# Fitting a nanobody to a tetratricopeptide protein

How does a binder engage a surface where oily patches lie among charges of both signs? That is the problem posed by this mostly helical site on Tetratricopeptide TPR_4 from Brevundimonas subvibrioides. A tryptophan, leucines and small alanines share it with arginines and acidic residues, and covering a charge is costly unless it finds a partner.

Target sequence: MPEGRWAKILDLASDRAVRRPEIYHATRSGRHPGKLERVKIWRAIGNLTRAGLLTHTRQGFLATDDGRRALREAHRGQNG

The starting design is a nanobody (VHH) of 112 residues: EVQLVESGGGLVQAGGSLRLSCVASGIISSSSPLAWYRQPPGNERDWVATIVNGFINYADSVKGRFTVSRDNAKNTLYLQMNSLEPEDTATYYCWDFDRDIWGQGTLVTVSS

Backbone model:
């Protein structure tokens, strides 16, 4: 299962493009939704995009083939 | 609580080689993605390479010249840089995707 913010973002964006507010609501920490949490999520989106794991389309952010591959490899490492 | 510290930067002639290290102060799982980024003087931070478990990807500008590796026992990410060019001059940073933390950077200067 995805454990980090990067994995949750890529998983959410794997089948369809998603916009920043949807990413925030799906990935925020449950009890403490402060400004710092929003900044961390936006930073993660930016870093994933620069790394070619996420791409910004008109409909929002979508995981690339490399992004989906990275997510699969992270799951393989956890399972064995 | 985990901190990243880059080292190995310095002044090197074009065509030379350097090996950078990024040491984590705590355990980082092999399934946790790590990456190298660089910031040339006066420019934005650029992605260099990413490693997640056995998956490694490189920016086109460094493919064939740079190699990423990870020593999980030492919590260390390496960047072997060969055939260095003046355009590789930058402060190099490692980034931990899960923790969303950066190191302070190590400066690499490539002279002609």
């Amino acid at each position: 299962m995805p454990e980090g913010r990067w994995a949750k973002i890529l998983d959410l964006a794997s089948d369809r493009a998603v916009r920043r507010p949807e990413i925030y609501h799906a990935t925020r920490s449950g009890r403490h939704p402060g400004k710092l949490e929003r900044v961390k999520i936006w930073r993660a989106i930016g870093n994933l995009t620069r790394a070619g794991l996420l791409t910004h389309t008109r409909q929002g952010f979508l995981a690339t083939d490399d992004g989906r591959r990275a997510l699969r490899e992270a799951h393989r490492g956890q399972n064995g | 609580e985990v901190q990243l510290v880059e080292s190995g930067g310095g002044l090197v002639q074009a065509g030379g080689s350097l090996r950078l290290s990024c040491v984590a102060s705590g355990i980082i799982s092999s399934s946790s993605p790590l990456a190298w980024y660089r910031q040339p003087p006066g420019n934005e931070r650029d992605w260099v390479a990413t490693i997640v478990n056995g998956f490694i990807n490189y920016a086109d500008s460094v493919k064939g010249r740079f190699t990423v590796s990870r020593d999980n026992a030492k919590n260390t990410l390496y960047l072997q840089m060969n055939s260095l060019e003046p355009e590789d001059t930058a402060t190099y940073y490692c980034w931990d995707f899960d923790r969303d933390i950066w190191g302070q950077g190590t400066l690499v200067t490539v002279s002609s």

All structures and outcomes here come from computation rather than measurement. Numbering runs sequentially along each chain, not by an antibody scheme. Edits are always in the binder, and each variant is built on and compared with the best design so far, initially the starting design.

## Pro33Arg + Ile56Thr

Q: Pro33 in CDR1 rests against the target's Trp6, while Ile56 in CDR2 has no steady contact. What happens with arginine and threonine in their places?

A: The variant ranks far lower, and no reliable binding pose emerges. A long, charged side chain may be hard to accommodate beside Trp6, though the two edits cannot be separated.

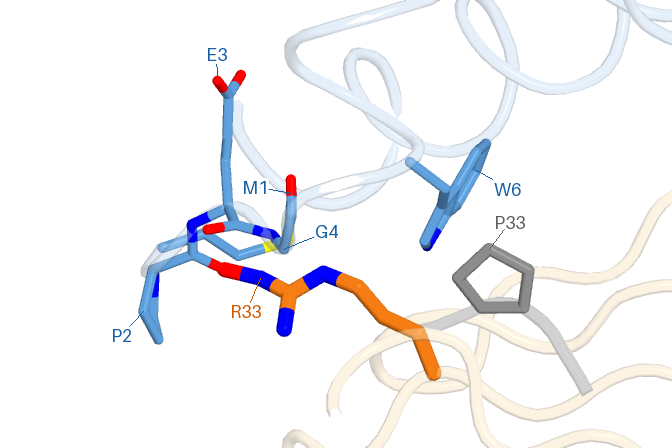
Pro33Arg near the target's Met1 to Gly4 and Trp6, with the old side chain gray, the new one orange and target residues blue. These views use one predicted model apiece and draw its polar contacts as dashes; the description keeps to bonds found in a majority of the models.

## Phe55Gly

Q: Phe55 in CDR2 lies across the target's Asp66, Arg69, Ala70 and Glu73. How does glycine fare here?

A: It underperforms badly in silico, leaving the binder's placement uncertain. Glycine has no side chain to cover this helix face and probably loosens the loop as well.

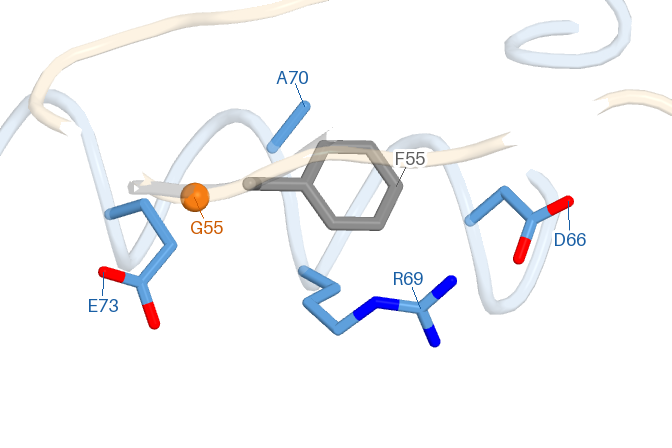
Phe55Gly with the target's Asp66, Arg69, Ala70 and Glu73.

## Val52Thr

Q: Val52 in CDR2 touches the target's Ala74. What does threonine, similar in shape but polar, do?

A: The modelled interaction gets stronger, and the edit is carried forward. Thr52 only grazes the target's Ala70. Elsewhere, binder Trp95 gains contact with target Arg43 and binder Phe97 with target Asn47, while binder Asp100 loses its salt bridge to Arg43. The benefit may come from a shift in the overall fit, since threonine's own contacts do not explain it.

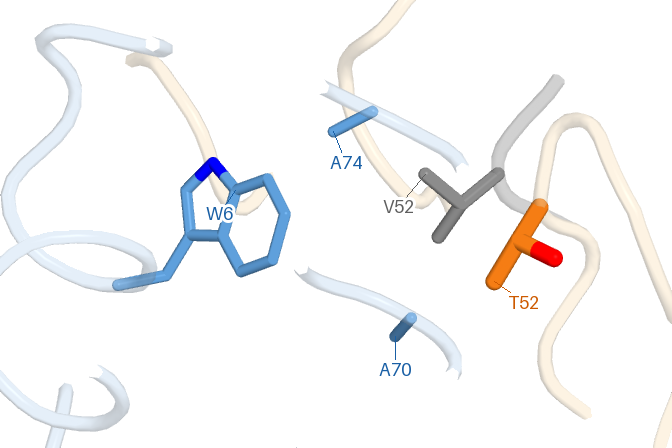
Val52Thr with the target's Trp6, Ala70 and Ala74.

## Pro33Met + Thr52Leu

Q: Pro33 meets the target's Trp6, and Thr52 just reaches its Ala70. What comes of two longer, nonpolar side chains?

A: The pair outperforms the best design so far in silico, and both edits stay. Met33 touches the target's Trp6 and Leu53, while Leu52 reaches its Trp6, Glu73 and Ala74. Binder Gly54 takes over from Asn53 in hydrogen bonding to target Glu73, and binder Phe55 gains target Leu53, though binder Ser31 leaves Ala74. Fuller nonpolar packing around Trp6 is a likely reason, with the credit shared.

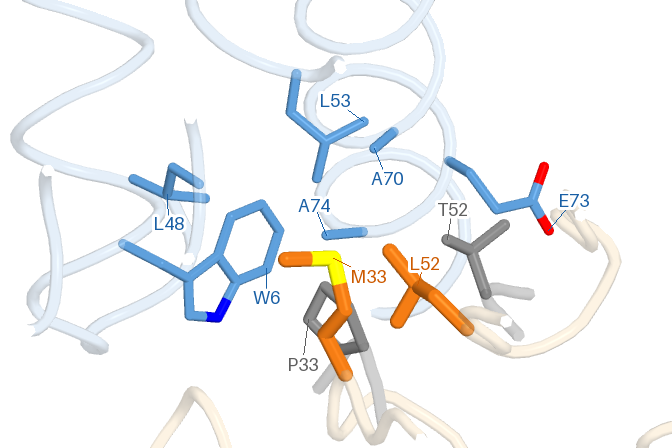
Thr52Leu and Pro33Met with the target's Trp6, Leu48, Leu53, Ala70, Glu73 and Ala74.

## Gly54Asp + Phe97Ala

Q: The backbone of Gly54 hydrogen bonds to the target's Glu73, and Phe97 in CDR3 sits against its Trp6, Asn47 and Leu48. How do aspartate and alanine compare?

A: They rank much lower. Asp54 brings a negative charge close to Glu73, Ala97 merely brushes target Arg5, and binder Trp102 loses target Asn47. Removing the ring probably leaves a nonpolar patch unfilled, although charge repulsion could contribute.

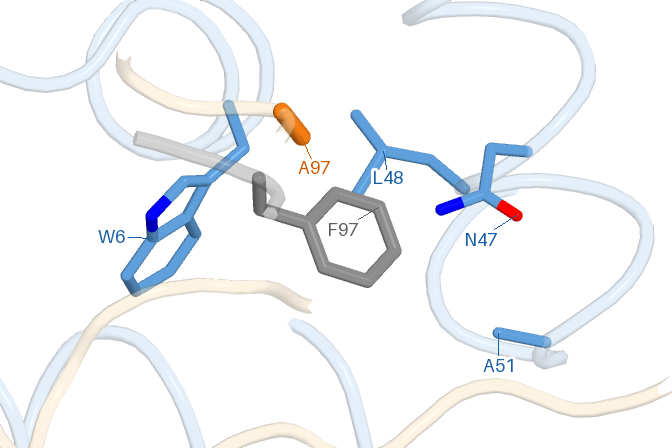
Phe97Ala with the target's Trp6, Asn47, Leu48 and Ala51.

## Thr50His

Q: Thr50 in CDR2 makes only slight contact with the target's Ala51. What is the effect of histidine?

A: The modelled interaction gets much weaker. His50 reaches target Leu53 and binder Trp102 gains target Arg43, but the hydrogen bonds from binder Gly54 to Glu73 and binder Asn57 to Asp66 disappear. The bulkier ring may push CDR2 out of position.

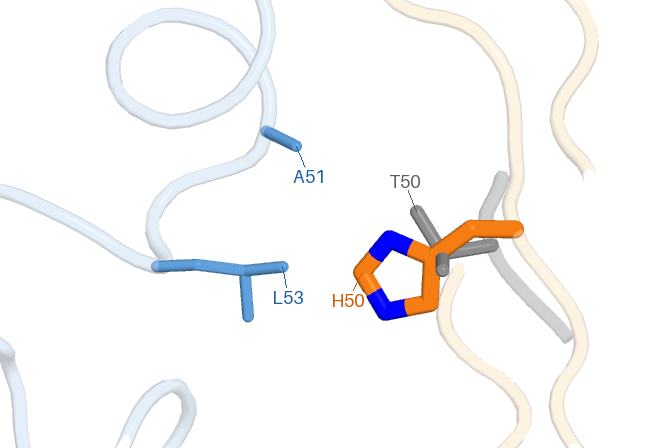
Thr50His with the target's Ala51 and Leu53.

## Phe55Ile + Phe97Leu

Q: Phe55 covers the target's Leu53, Asp66, Arg69, Ala70 and Glu73, and Phe97 its Trp6, Asn47 and Leu48. What if both become aliphatic?

A: This variant falls far down the ranking, with no dependable model of the complex. Both replacements are hydrophobic, so lost size or shape is the likely problem, at either position or both.

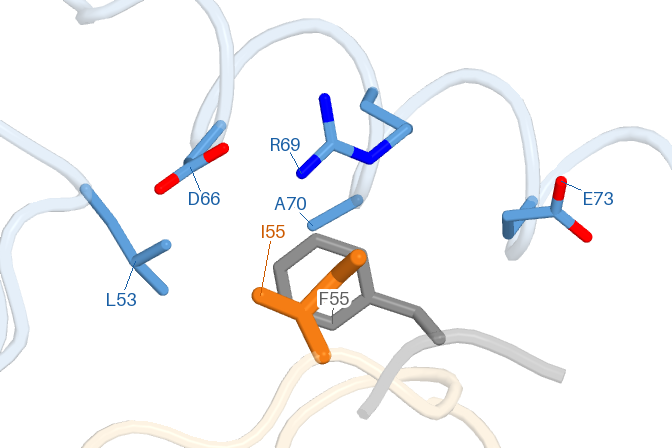
Phe55Ile with the target's Leu53, Asp66, Arg69, Ala70 and Glu73.

## Asp100Gln

Q: In the best design so far, Asp100 in CDR3 forms a salt bridge with the target's Arg5. How does neutral glutamine do?

A: It underperforms by a wide margin in silico, and the prediction cannot settle on a pose. Glutamine can hydrogen bond but cannot balance arginine's charge, which suggests that the acid matters.

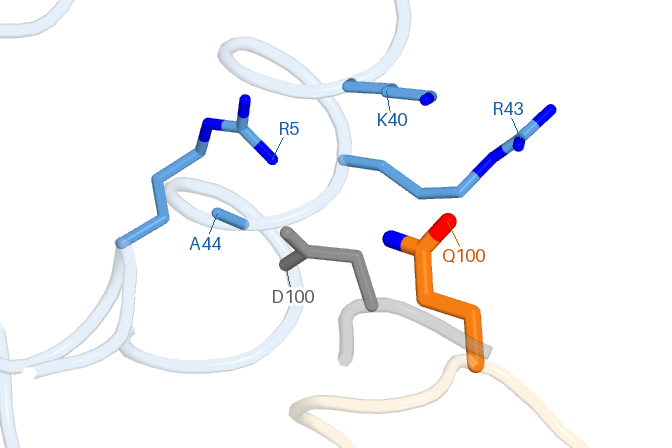
Asp100Gln with the target's Arg5, Lys40, Arg43 and Ala44.

## Leu52Ile + Asp98Ala

Q: Leu52 contacts the target's Trp6, Glu73 and Ala74, and Asp98 in CDR3 hydrogen bonds to Trp6. Where do isoleucine and alanine leave the design?

A: It ranks lower. Ile52 keeps leucine's partners and adds target Ala70, whereas Ala98 only skims target Glu3, Gly4 and Trp6. CDR2 also shifts, with binder Asn53 replacing Gly54 in bonding to Glu73 and binder Phe55 leaving target Leu53. The lost hydrogen bond to Trp6 is a plausible cause, but it is not isolated.

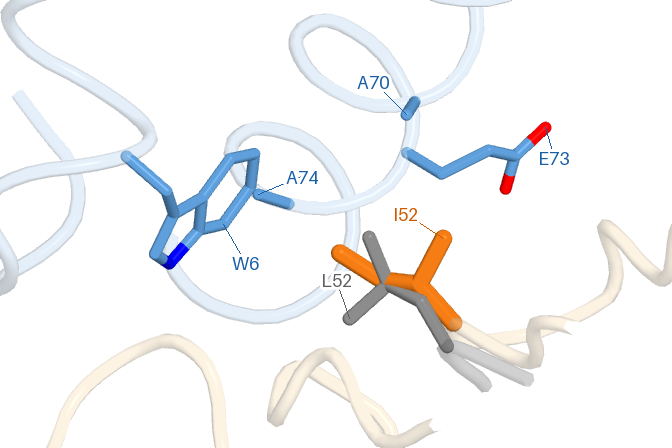
Leu52Ile with the target's Trp6, Ala70, Glu73 and Ala74.

## Asp98Phe

Q: What happens when Asp98, the hydrogen-bonding partner of the target's Trp6, becomes phenylalanine?

A: The ranking drops sharply, and no trustworthy pose is found. Aromatic rings can stack, but this position seems to prefer a small polar group. Phenylalanine gives up the bond and may crowd the target's N-terminal segment.

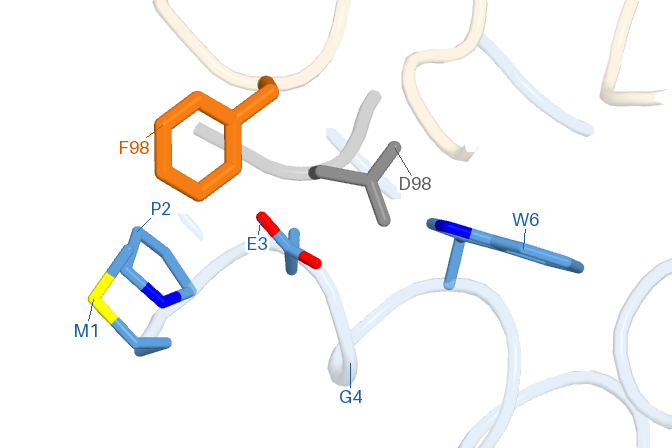
Asp98Phe with the target's Met1 to Gly4 and Trp6.

## Trp95Thr

Q: Trp95 in CDR3 leans against the target's Arg43 and Asn47. How does the much smaller threonine fare?

A: The modelled interaction weakens greatly. Thr95 finds no lasting partner. Binder Asp98 gains contacts with target Gly4 and Arg5, but binder Asp100 loses its salt bridge, Trp102 its contact with target Asn47, and Gly54 its bond to target Glu73. The large ring probably both covers the helix and supports its neighbours.

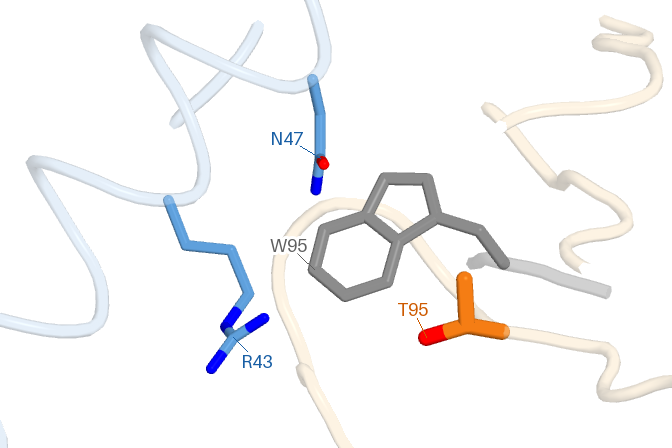
Trp95Thr with the target's Arg43 and Asn47.

## Trp95Arg + Phe97Ser

Q: Together, Trp95 and Phe97 cover the target's Trp6, Arg43, Asn47 and Leu48. What do arginine and serine make of this surface?

A: The pair ranks far lower and yields no convincing complex. Two rings are gone, and a positive charge would lie near target Arg43. Either change could be responsible.

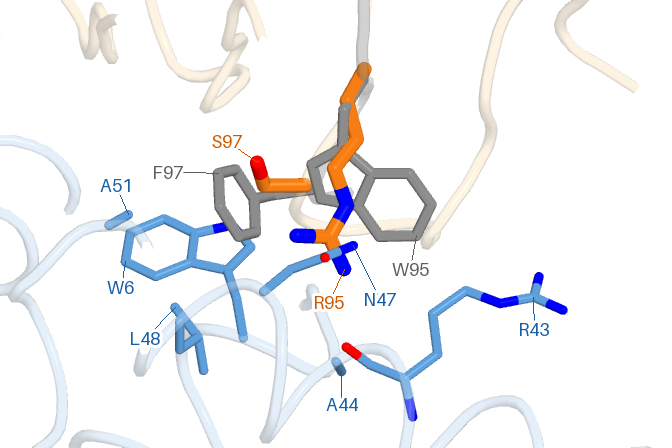
Phe97Ser and Trp95Arg laid onto the earlier design's pose, with the target's Trp6, Arg43, Ala44, Asn47, Leu48 and Ala51.

## Thr50Ile

Q: Thr50 lightly touches the target's Ala51. How does isoleucine, also branched but nonpolar, compare?

A: Isoleucine underperforms in silico. It makes only glancing contact with target Ala51 and Leu53, and binder Asn53 loses target Glu73. As with histidine, extra bulk seems to disturb CDR2, though the missing hydroxyl could also matter.

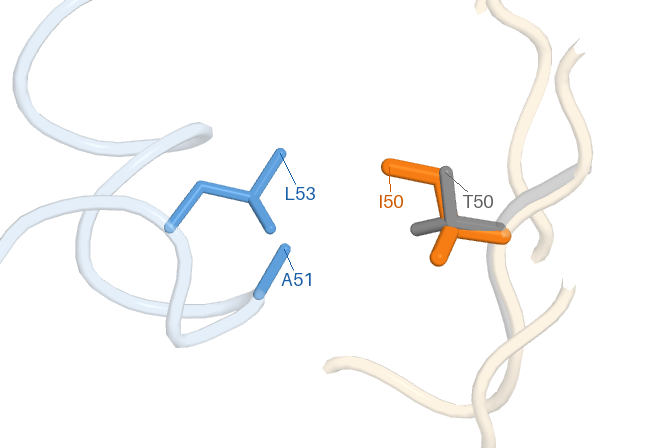
Thr50Ile with the target's Ala51 and Leu53.

## Asp100Glu

Q: Asp100 pairs with the target's Arg5. What follows from lengthening the acid by one carbon?

A: The variant ranks higher and becomes the best design so far. Glu100 keeps the salt bridge and also lies against Arg5, so its extra reach probably improves the fit. Glutamine, about as long but uncharged, ranked far lower, suggesting that length helps only when the charge is kept.

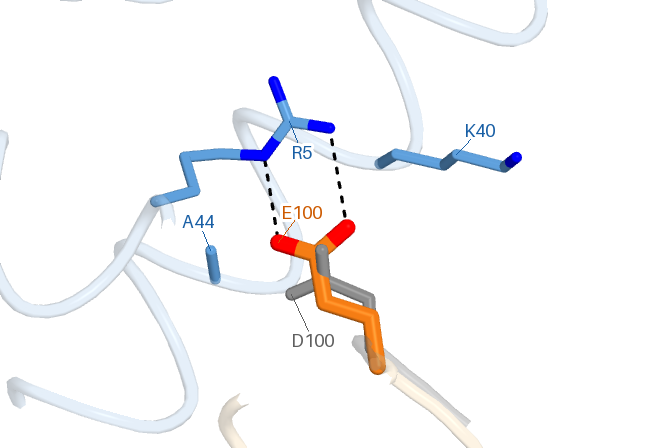
Asp100Glu with the target's Arg5, Lys40 and Ala44.

## Phe55Leu

Q: Phe55 spans the target's Leu53, Asp66, Arg69, Ala70 and Glu73. What does leucine do there?

A: The modelled interaction is about as strong as before, and Phe55 stays. Leu55 still covers Arg69, Ala70 and Glu73. Binder Gly54 and Asn57 lose their hydrogen bonds, but binder Asn53 gains one to Glu73 and Leu52 reaches Ala70. An aromatic ring thus seems optional, provided a sizeable nonpolar group covers the helix.

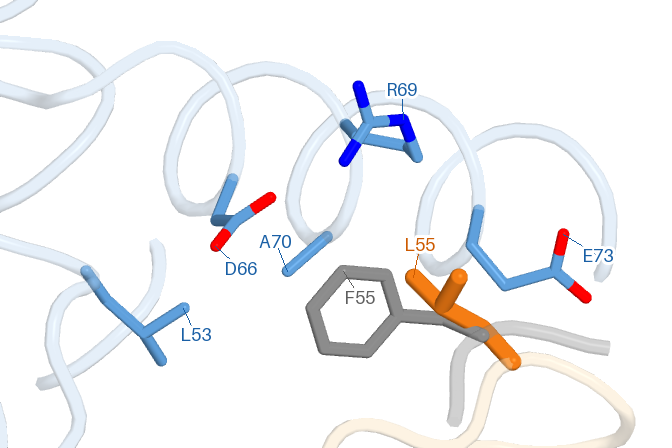
Phe55Leu with the target's Leu53, Asp66, Arg69, Ala70 and Glu73.

## Asn53His

Q: The binder's Asn53 in CDR2 rests against the target's Glu73. How does histidine fare?

A: It ranks about level and is not adopted. His53 makes the same contact, so this position appears to tolerate either polar side chain.

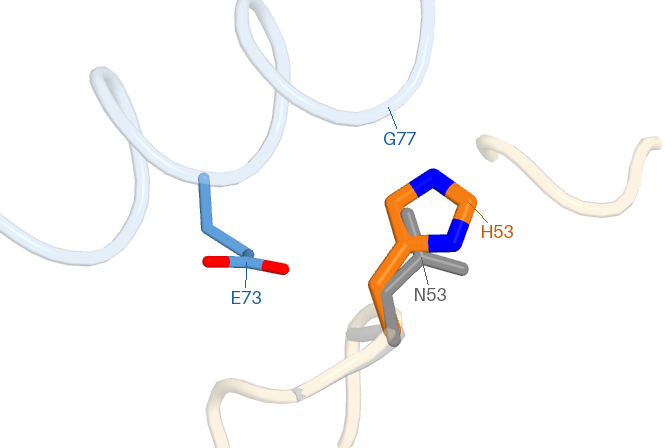
Asn53His with the target's Glu73 and Gly77.

## Leu52Met + Gly54Asp

Q: Leu52 touches the target's Trp6, Glu73 and Ala74, and Gly54 bonds to Glu73 through its backbone. What do methionine and aspartate change?

A: Performance in silico is essentially unchanged, and neither edit is kept. Met52 retains leucine's partners and adds target Ala70. Asp54 preserves the backbone bond despite the like charge on Glu73. The effects could cancel, but this tolerance points to Phe97Ala as the likelier cause of the earlier drop with Gly54Asp.

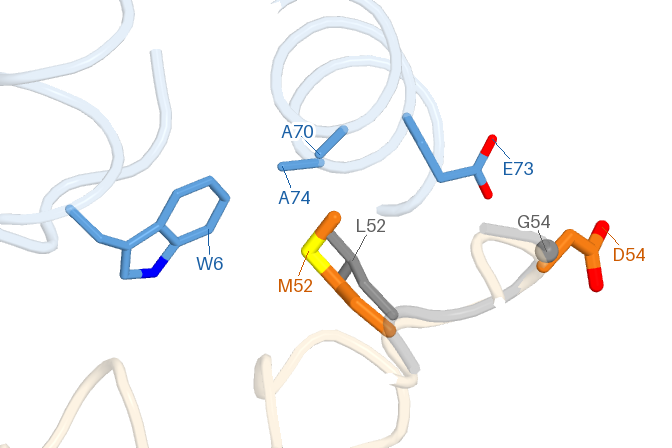
Leu52Met and Gly54Asp with the target's Trp6, Ala70, Glu73 and Ala74.

## Thr50Ala + Leu52Pro

Q: Thr50 grazes the target's Ala51, while Leu52 reaches its Trp6, Glu73 and Ala74. What results from alanine and proline?

A: A much weaker modelled interaction. Ala50 has no stable contact, and Pro52 touches only target Ala70. Binder Asn53 and Asn57 find new hydrogen bonds to the target's backbone, but binder Gly54 loses Glu73 and Phe55 loses target Leu53. Proline may distort CDR2 as well as falling short of Trp6, although alanine's share is unknown.

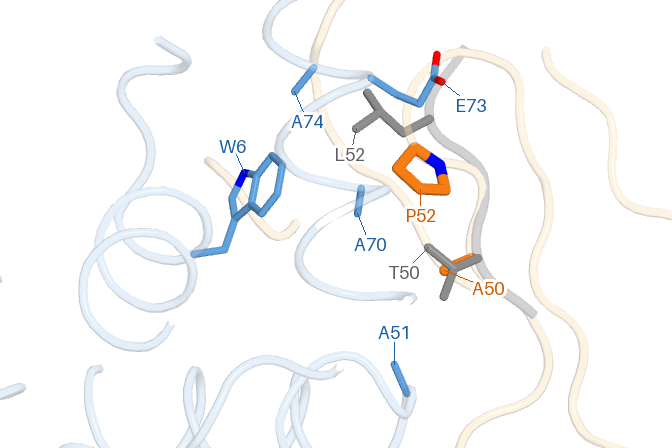
Leu52Pro and Thr50Ala with the target's Trp6, Ala51, Ala70, Glu73 and Ala74.

## Phe55Lys

Q: Phe55 contacts the target's acidic Asp66 and Glu73, along with Leu53, Arg69 and Ala70. How does positively charged lysine do?

A: Lysine ranks lower. It makes no persistent contact, and binder Gly54 and Asn57 lose their hydrogen bonds, although binder Asn53 gains one and Leu52 reaches target Ala70. Leucine lost those same bonds without a penalty, so the likelier cause is the uncovered helix face.

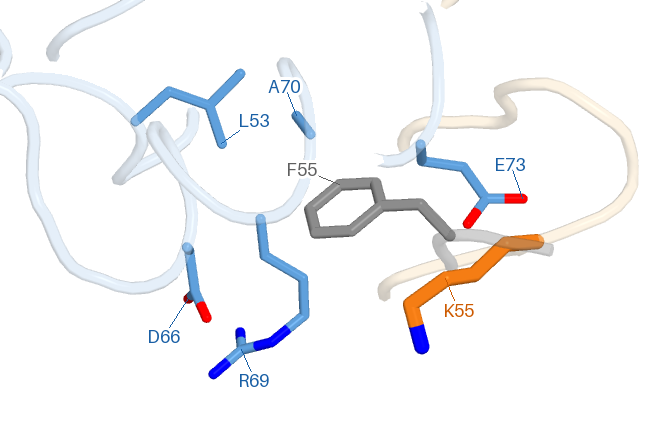
Phe55Lys with the target's Leu53, Asp66, Arg69, Ala70 and Glu73.

## The resulting design

The best design overall carries Pro33Met + Val52Leu + Asp100Glu, having reached Leu52 by way of threonine. It ranks far higher than the starting design, and its interface is predicted with confidence.

Its sequence: EVQLVESGGGLVQAGGSLRLSCVASGIISSSSMLAWYRQPPGNERDWVATILNGFINYADSVKGRFTVSRDNAKNTLYLQMNSLEPEDTATYYCWDFDREIWGQGTLVTVSS

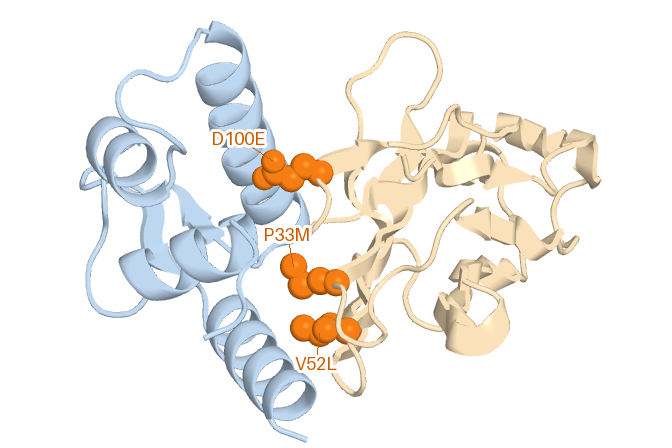
The whole final complex, with the target pale blue, the binder pale orange and side chains that differ from the start as orange spheres.

## What this target wants from a binder

The predictions favor nonpolar side chains around the target's Trp6, supplied by binder Met33, Leu52 and Phe97. Methionine also appears acceptable at position 52. They favor a large ring at binder position 95, against target Arg43 and Asn47, and phenylalanine or leucine at position 55, over target Arg69, Ala70 and Glu73.

Among polar contacts, they favor an acid at binder position 100 for target Arg5, preferably glutamate, and aspartate at position 98 to hydrogen bond with Trp6. Binder Gly54 and Asn57 bond to target Glu73 and Asp66, though these links seem replaceable. The binder's framework residues Tyr37, Arg45, Trp47 and Trp102 complete the modelled interface along target Asn47, Arg50 and Ala51, but none was varied.

The predictions argue against enlarging binder Thr50, neutralizing position 100, placing a ring at 98, using glycine or lysine at 55, and shrinking Trp95. Arginine at 33, proline at 52 and smaller residues at 97 also look unfavorable, though each was tested only alongside another edit.